# Fitting a helical minibinder to a mixed polar and nonpolar surface

How can a binder cover small nonpolar patches while satisfying the polar and charged groups between them? This site on the carboxypeptidase regulatory-like domain-containing protein poses that problem, mixing alanine, valine and proline with threonine, glutamate and arginine.

Target: MHTESHYRSRLGGAGFAWGVALAMTLLMVGCGNEGPARQPISGVITLDGKPLPSGSVTFAPLDGTTAATAEIRDGAYRIGRSEGPAPGRYQVEINAVKPTGKRIKHPDLPSETIEEVRNVIPTSYNVETQLAIVVTPDGENAFPFELTTPRRAASRTRRR

Starting 82-residue binder: SARPFYRFMYFLYLQFLNYLDEGEYSYARKILKRFERFLRFYKRRYRDDDDDVDEYVRKFRRMYRYMRRLMRRYMRRRRRRR

Co-folded model of the target and the binder:
Amino acid sequence: MHTESHYRSRLGGAGFAWGVALAMTLLMVGCGNEGPARQPISGVITLDGKPLPSGSVTFAPLDGTTAATAEIRDGAYRIGRSEGPAPGRYQVEINAVKPTGKRIKHPDLPSETIEEVRNVIPTSYNVETQLAIVVTPDGENAFPFELTTPRRAASRTRRR
Amino acid sequence: SARPFYRFMYFLYLQFLNYLDEGEYSYARKILKRFERFLRFYKRRYRDDDDDVDEYVRKFRRMYRYMRRLMRRYMRRRRRRR
């Protein structure tokens, strides 16, 4: 008599009803519905010790769903919170694509020309990048990048 | 705003064309793969941003298909010459 009625009324009655109502209330508040909030991100970028005058920095998600791209101006980049990445791990590409002042043949249309361009950032920081960061929620998310031109990369631009 | 991303994608395209002209086919292929990957990220990142997103997605998809055809054409011609 006492064991089953005491045992079942205690677990199934008020405790279950209150627990379900609380869980439903928390879901209705919806803090998790928005997903991780976007974060600001900023930093300074140098190439061979000098501020990079212009270019782009791009954050490609490794474990999230958002990418972000900022222009580099006077050695700095900044993305505000509303446009910034969600928290997570990111691979970083840095590019500074500049016209050389020359024209080259269009690779598909031989009677046409296109601008010759050169990425002044070594391929090890873009097409072959190993740069990575972790964006944290409500963190400063300030990431400097000190880039260097290896001798091997510099010799490639001068090939006979 | 998606404007910095549009510039980034266009510069990938220009670099691809320049690498093809230089005979740097390994780098051209890596850019081609990055172009497609970033296009997927762009679609996801900006799908609710404005009404022009679908137009730019279609434009970049056409550019990607063109880059692929051009890459295949160059690799086929290189094999014949070698």

All structures and outcomes here come from computation, not from measurements of binding. Each round makes swaps in the reference, the best binder so far.

## 1. What does Phe8Ser/Ile31Met do?

Binder Phe8, in helix 1, rests against target Thr58, while Ile31, in helix 2, grazes target Val127. Predicted affinity decreases sharply. Ser8 hydrogen-bonds to target Thr58 and Thr69, Met31 meets Val127, and the binder shifts. Losing the aromatic ring may be costly, though neither swap is tested alone.

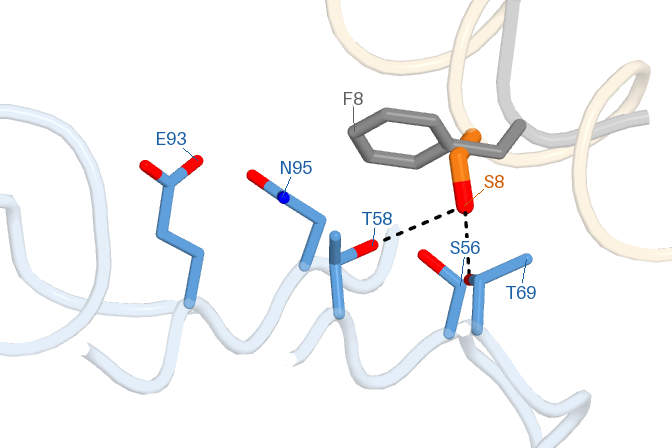
Phe8Ser, with the old side chain gray, the new one orange, and target residues, including Thr58 and Thr69, blue. In every panel, a dashed line is a polar contact in that particular model; a bond that most other predictions lack is treated as absent in the text.

## 2. How does Asn18Glu fare?

Asn18, in helix 1, hydrogen-bonds to the target backbone at Glu115 and Val117. The swap is predicted to weaken binding. Glu18 pairs with target Arg118 in a shifted pose, which probably cannot compensate for losing the amide's hydrogen-bond donor.

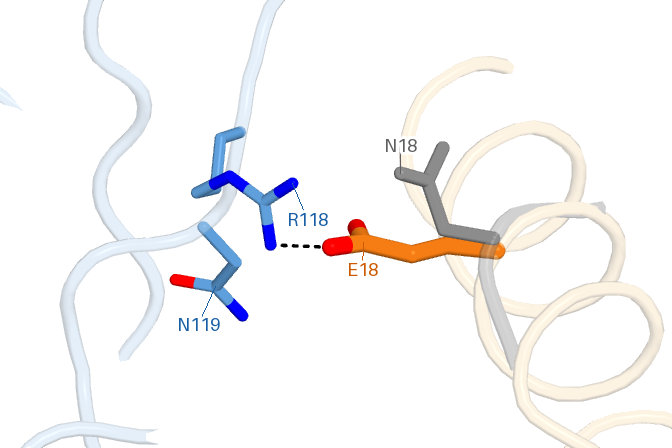
Asn18Glu near target Arg118 and Asn119, with the old binder overlaid on the new pose.

## 3. What follows from Phe41Gln?

Phe41, in helix 2, covers target Pro61 and Ala67. This variant is expected to be a weaker binder. Gln41 keeps only Ala67, suggesting that a polar amide suits this nonpolar patch less well.

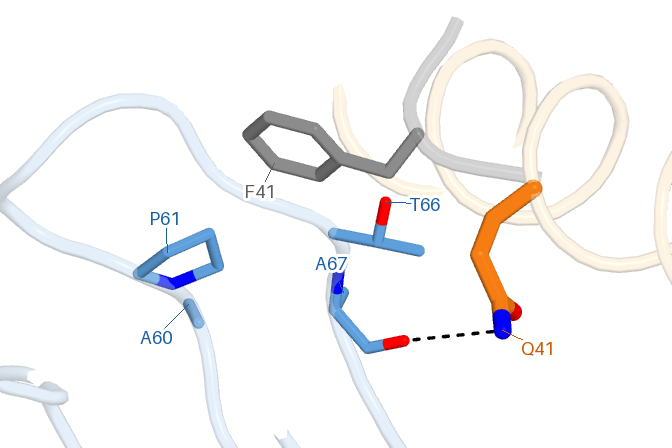
Phe41Gln beside target Pro61 and Ala67.

## 4. What about Tyr27Gln/Lys30Arg?

In helix 2, Tyr27 lies against target Thr123 and Glu128, while Lys30 touches target Val127 and forms a salt bridge with Glu128. The pair is predicted to be very harmful. Arg30 preserves lysine's contacts, but Gln27 hardly reaches the target, so the missing ring is the likelier, though unproven, cause.

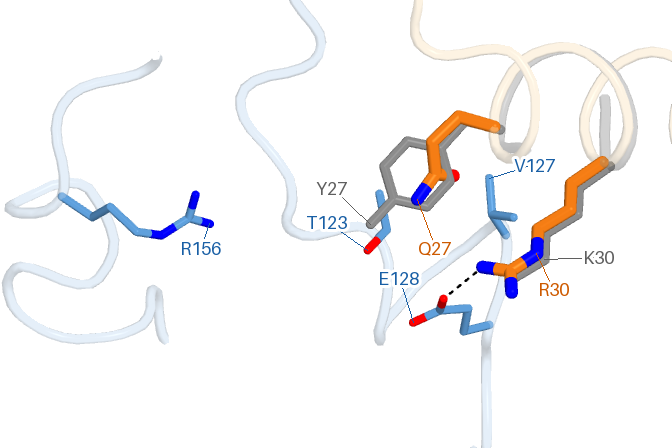
Tyr27Gln/Lys30Arg with target Thr123, Val127 and Glu128.

## 5. How does Lys30Ala/Arg77Gly compare?

Lys30 pairs with target Glu128, and Arg77, in helix 3, skims target Pro107. Predicted affinity decreases. Ala30 loses the salt bridge, Gly77 has no lasting contact, and the pose moves. Lost charge pairing or a helix loosened by glycine could be responsible.

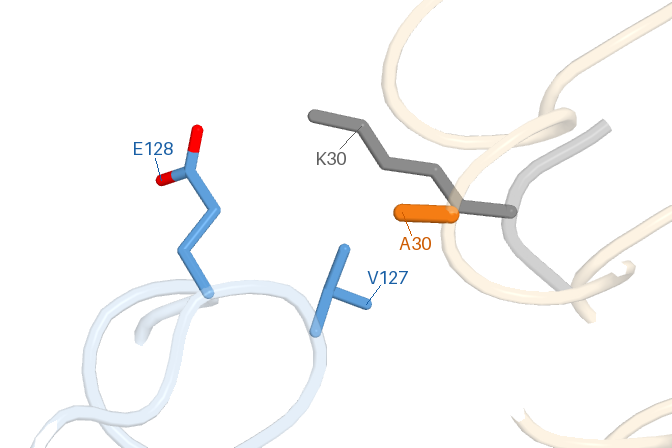
Lys30Ala near target Val127 and Glu128.

## 6. What happens with Gln15Val?

Gln15, in helix 1, touches target Val97 and hydrogen-bonds to target Asn119. The swap is predicted to be harmless but brings no gain, so the reference stays. Val15 keeps the Val97 contact, suggesting that the hydrogen bond is dispensable.

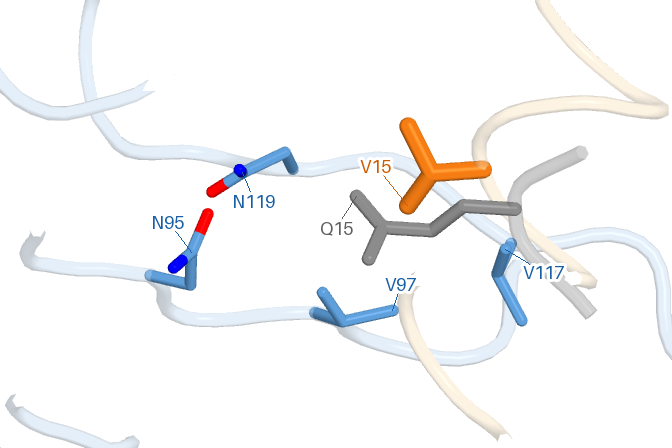
Gln15Val beside target Val97 and Asn119.

## 7. What does Phe5Trp do?

Phe5, in helix 1, only brushes target Thr69. Predicted affinity increases, and Trp5 enters the reference. Its own contact remains marginal, but binder Pro4, Phe8 and Tyr42 gain contacts with target Ala70, Thr69 and Ala67, respectively, so the benefit may be indirect.

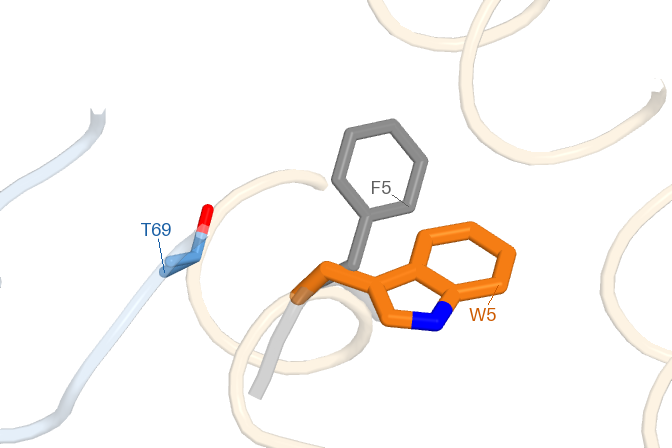
Phe5Trp near target Thr69.

## 8. How does Phe38Lys fare?

Phe38, in helix 2, sits over target Thr58, Ala60 and Glu93. The swap is predicted to weaken binding greatly, and the binder cannot be placed reliably. Although lysine could in principle pair with Glu93, this patch probably needs a broad ring.

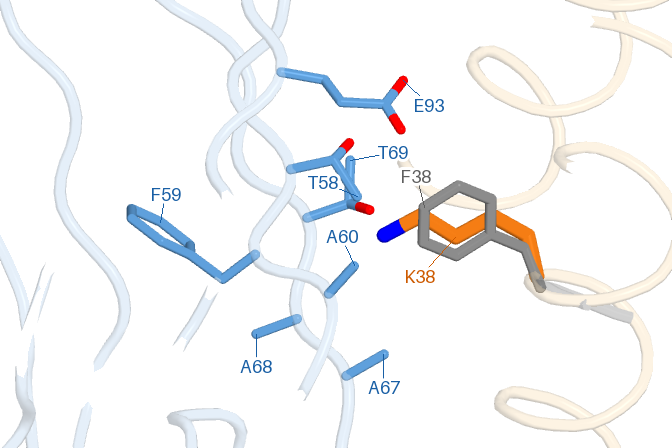
Phe38Lys overlaid on the earlier design's pose, near target Thr58, Ala60 and Glu93.

## 9. What about Phe38Tyr/Arg77Glu?

Phe38 covers that same patch, while Arg77 has no stable target partner. The pair is predicted to be helpful, and both swaps are carried forward. Tyr38 retains the ring's contacts and adds a hydrogen bond to target Glu93. That plausibly explains the gain, though Glu77, still without a partner, could contribute through overall charge.

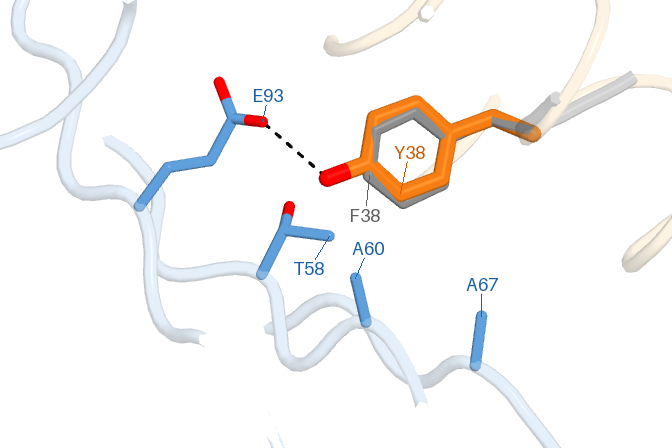
Phe38Tyr with target Thr58, Ala60 and Glu93.

## 10. What follows from Gln15Trp/Tyr27Ala?

Gln15 meets target Val97 and Asn119, and Tyr27 spans target Thr123, Val127 and Glu128. The variant is inferior by the score. Trp15 reaches Asn119 and Val127, but Ala27 loses touch with the target. As in round 4, removing the tyrosine is a likely cause that is not isolated.

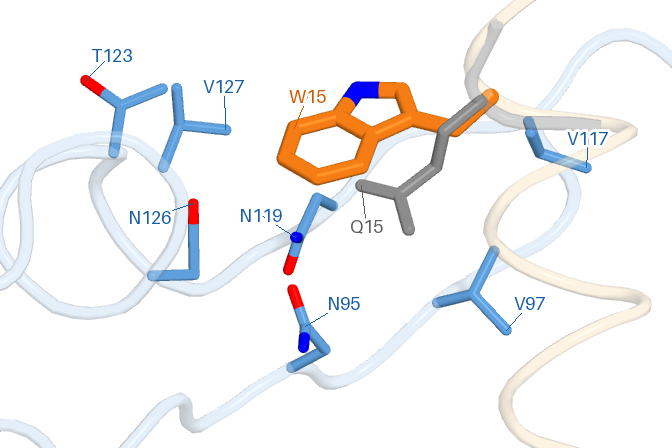
Gln15Trp among target Val97, Asn119 and Val127.

## 11. How does Arg45Tyr compare?

Arg45, in helix 2, forms a salt bridge with target Glu83 and hydrogen-bonds to the backbone of target Ser82, but lies near the target's positive Arg38. Predicted affinity decreases. Tyr45 touches Arg38 and Glu83 without either polar bond, so those bonds apparently outweigh any repulsion.

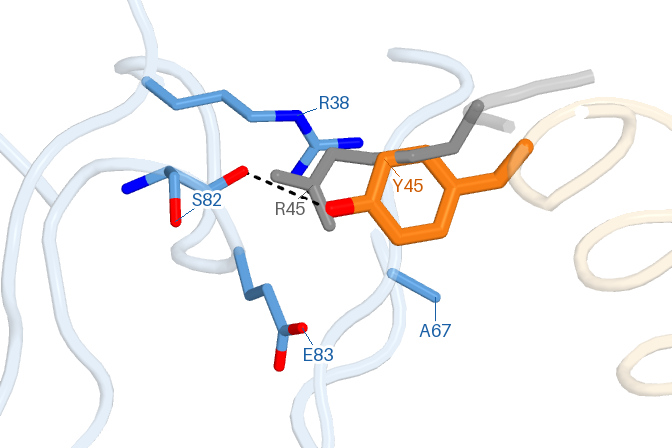
Arg45Tyr beside target Arg38, Ser82 and Glu83.

## 12. What happens with Phe8His/Tyr74Gly?

Phe8 now contacts target Thr58, Thr69 and Glu93, while Tyr74, in helix 3, grazes target Pro107. Together the swaps are predicted to be harmful. His8 keeps only Thr58, and Gly74 makes no consistent contact. The smaller, more polar ring may cover the strands less well, and glycine may also destabilize its helix.

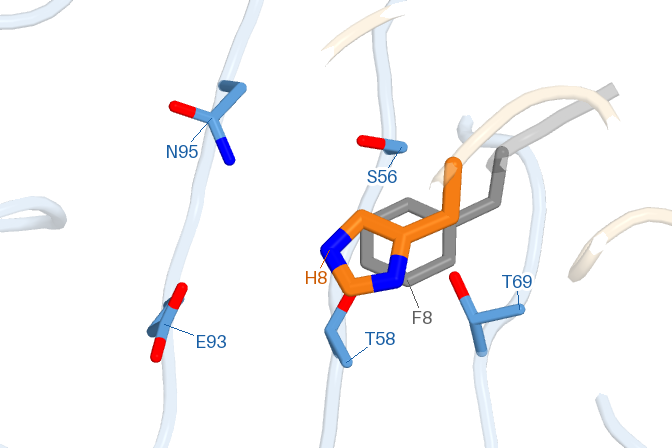
Phe8His near target Thr58, Thr69 and Glu93.

## 13. What does Phe8Lys/Tyr42Lys do?

Phe8 lies across those strands, while Tyr42, in helix 2, touches target Ala67 and Ala68 and hydrogen-bonds to Ala68 and Thr69. The result is expected to be a much weaker binder. With no dependable pose, its contacts are unknown, but exchanging two rings for flexible, charged chains probably disrupts central packing.

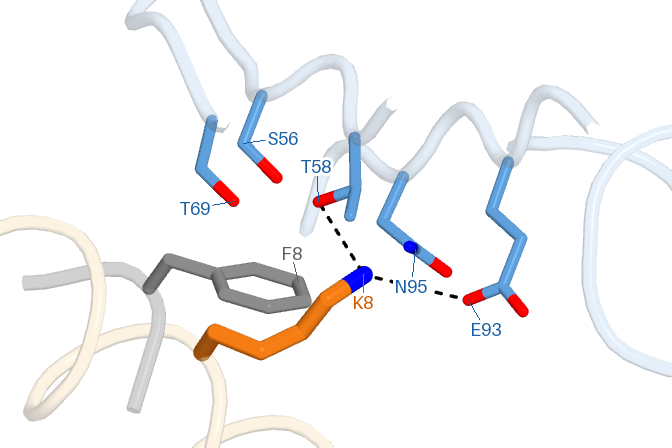
Phe8Lys with target Thr58, Thr69 and Glu93.

## 14. How does Asp21Tyr/Glu24Asp fare?

Asp21, in helix 1, touches target Ile104, and the binder's loop residue Glu24 has no regular partner. Predicted affinity is essentially unchanged, and neither swap is kept. Tyr21 adds a contact with target Lys105 while Asp24 stays free, suggesting that extra coverage here is worth little.

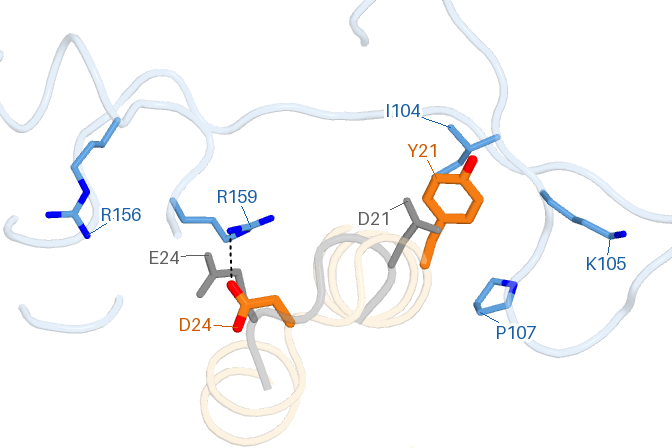
Asp21Tyr/Glu24Asp with target Ile104, Lys105 and Pro107.

## 15. What about Leu12Arg/Phe41Leu?

Leu12, in helix 1, scarcely reaches target Glu93, and Phe41 covers target Pro61 and Ala67. The pair is predicted to be harmless, leaving the reference in place. Arg12 forms a salt bridge with Glu93 and a hydrogen bond to target Asn95, while Leu41 keeps both nonpolar contacts. Leucine may suffice, or the swaps may offset each other.

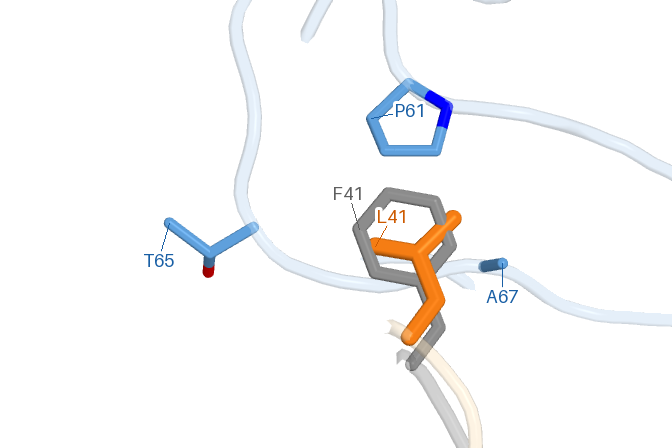
Phe41Leu beside target Pro61, Thr65 and Ala67.

## 16. How does Asp21Gln/Tyr74Leu compare?

Asp21 rests on target Ile104, and Tyr74 skims target Pro107. The variant is about level by the score and is not adopted. Gln21 adds target Lys105, and Leu74 remains in marginal contact, consistent with both positions being peripheral.

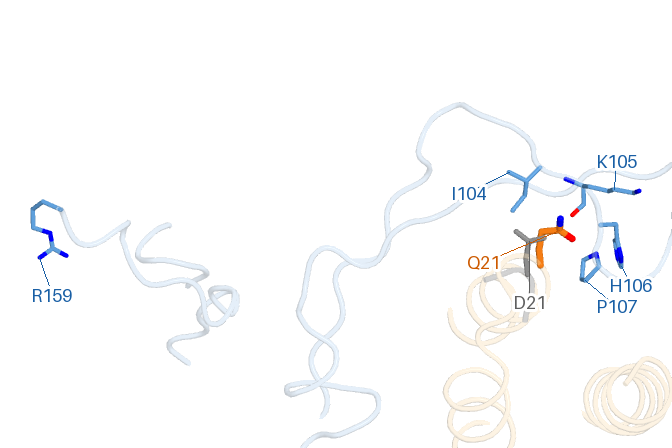
Asp21Gln near target Ile104 and Lys105.

## 17. What follows from Asp21Gly/Glu22Lys?

Asp21 touches target Ile104, and its neighbor Glu22 pairs with target Arg118. Predicted affinity holds steady, so the reference stands. Gly21 only brushes target Pro107, while Lys22 pairs with target Glu116, perhaps trading one salt bridge for an equivalent one.

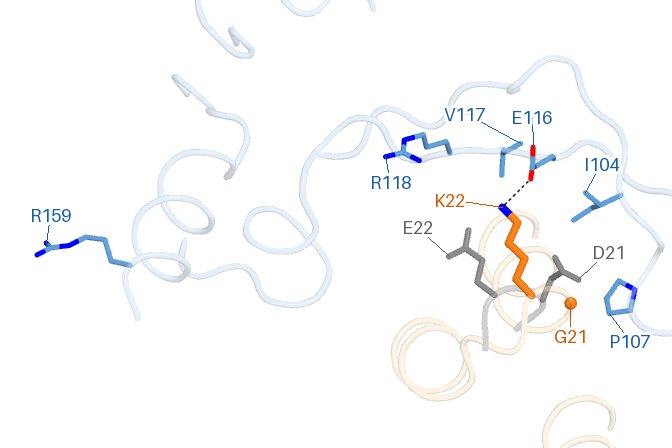
Asp21Gly/Glu22Lys with target Ile104, Glu116 and Arg118.

## 18. What happens with Phe11Thr/Gln15Val?

Both helix 1 residues lean on target Val97, and Gln15 also hydrogen-bonds to target Asn119. The pair is predicted to strengthen binding and is kept. Thr11 grazes target Asn95 and Val97, while Val15 rests against Asn119. These contacts do not explain the gain. Gln15Val alone is neutral in round 6, but on a different reference, so Thr11 cannot take sole credit.

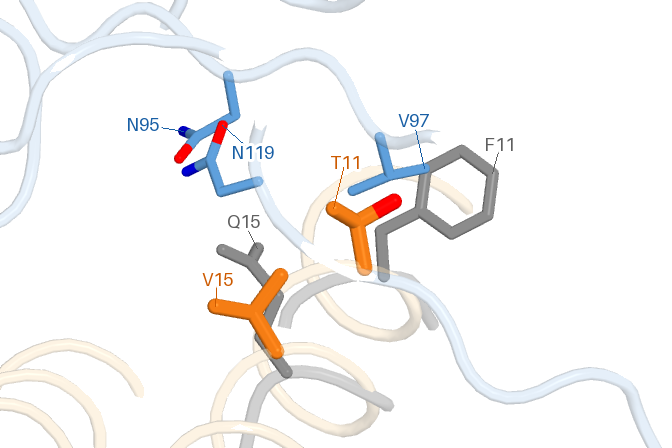
Phe11Thr/Gln15Val beside target Asn95, Val97 and Asn119.

## Which design comes out ahead?

The best design carries Phe5Trp/Phe11Thr/Gln15Val/Phe38Tyr/Arg77Glu and is expected to be a much stronger binder than the starting one.

Final binder: SARPWYRFMYTLYLVFLNYLDEGEYSYARKILKRFERYLRFYKRRYRDDDDDVDEYVRKFRRMYRYMRRLMRRYMRERRRRR

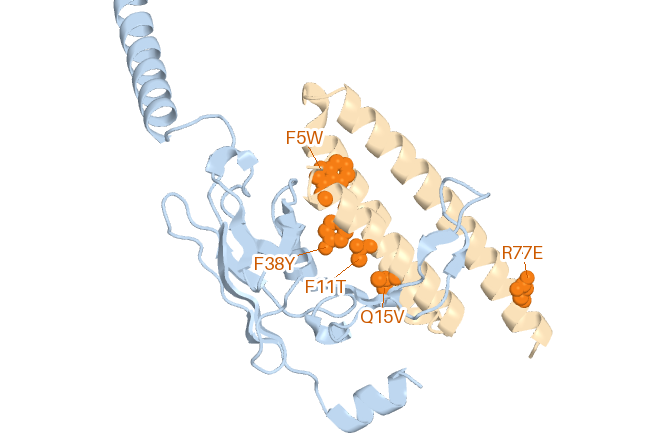
The final complex, with the target pale blue, the binder pale orange, and side chains that differ from the start as orange spheres.

## What does this target want from a binder?

The predictions favor aromatic rings over the target's strands around Thr58, Ala60 and Thr69. The binder supplies Phe8, Tyr38 and Tyr42, with the tyrosines also hydrogen-bonding to target Glu93 and Thr69. Nearby, tryptophan is favored at binder position 5 and a nonpolar side chain at 41. Binder Tyr27 appears to anchor the patch around target Val127, although the evidence for positions 8, 27 and 42 comes only from paired swaps.

Around these rings, the favored designs keep specific polar partners: Asn18 beside target Val117, Arg45 against target Glu83, and probably a positive residue at 30 facing target Glu128. Binder positions 11 and 15 do well with threonine and valine together, while 21 tolerates varied chemistry.

The predictions argue against lysine in place of the central rings, small or polar replacements at 8 and 27, glutamine at 41, glutamate at 18 and tyrosine at 45. New polar bonds seem most useful when the existing packing survives.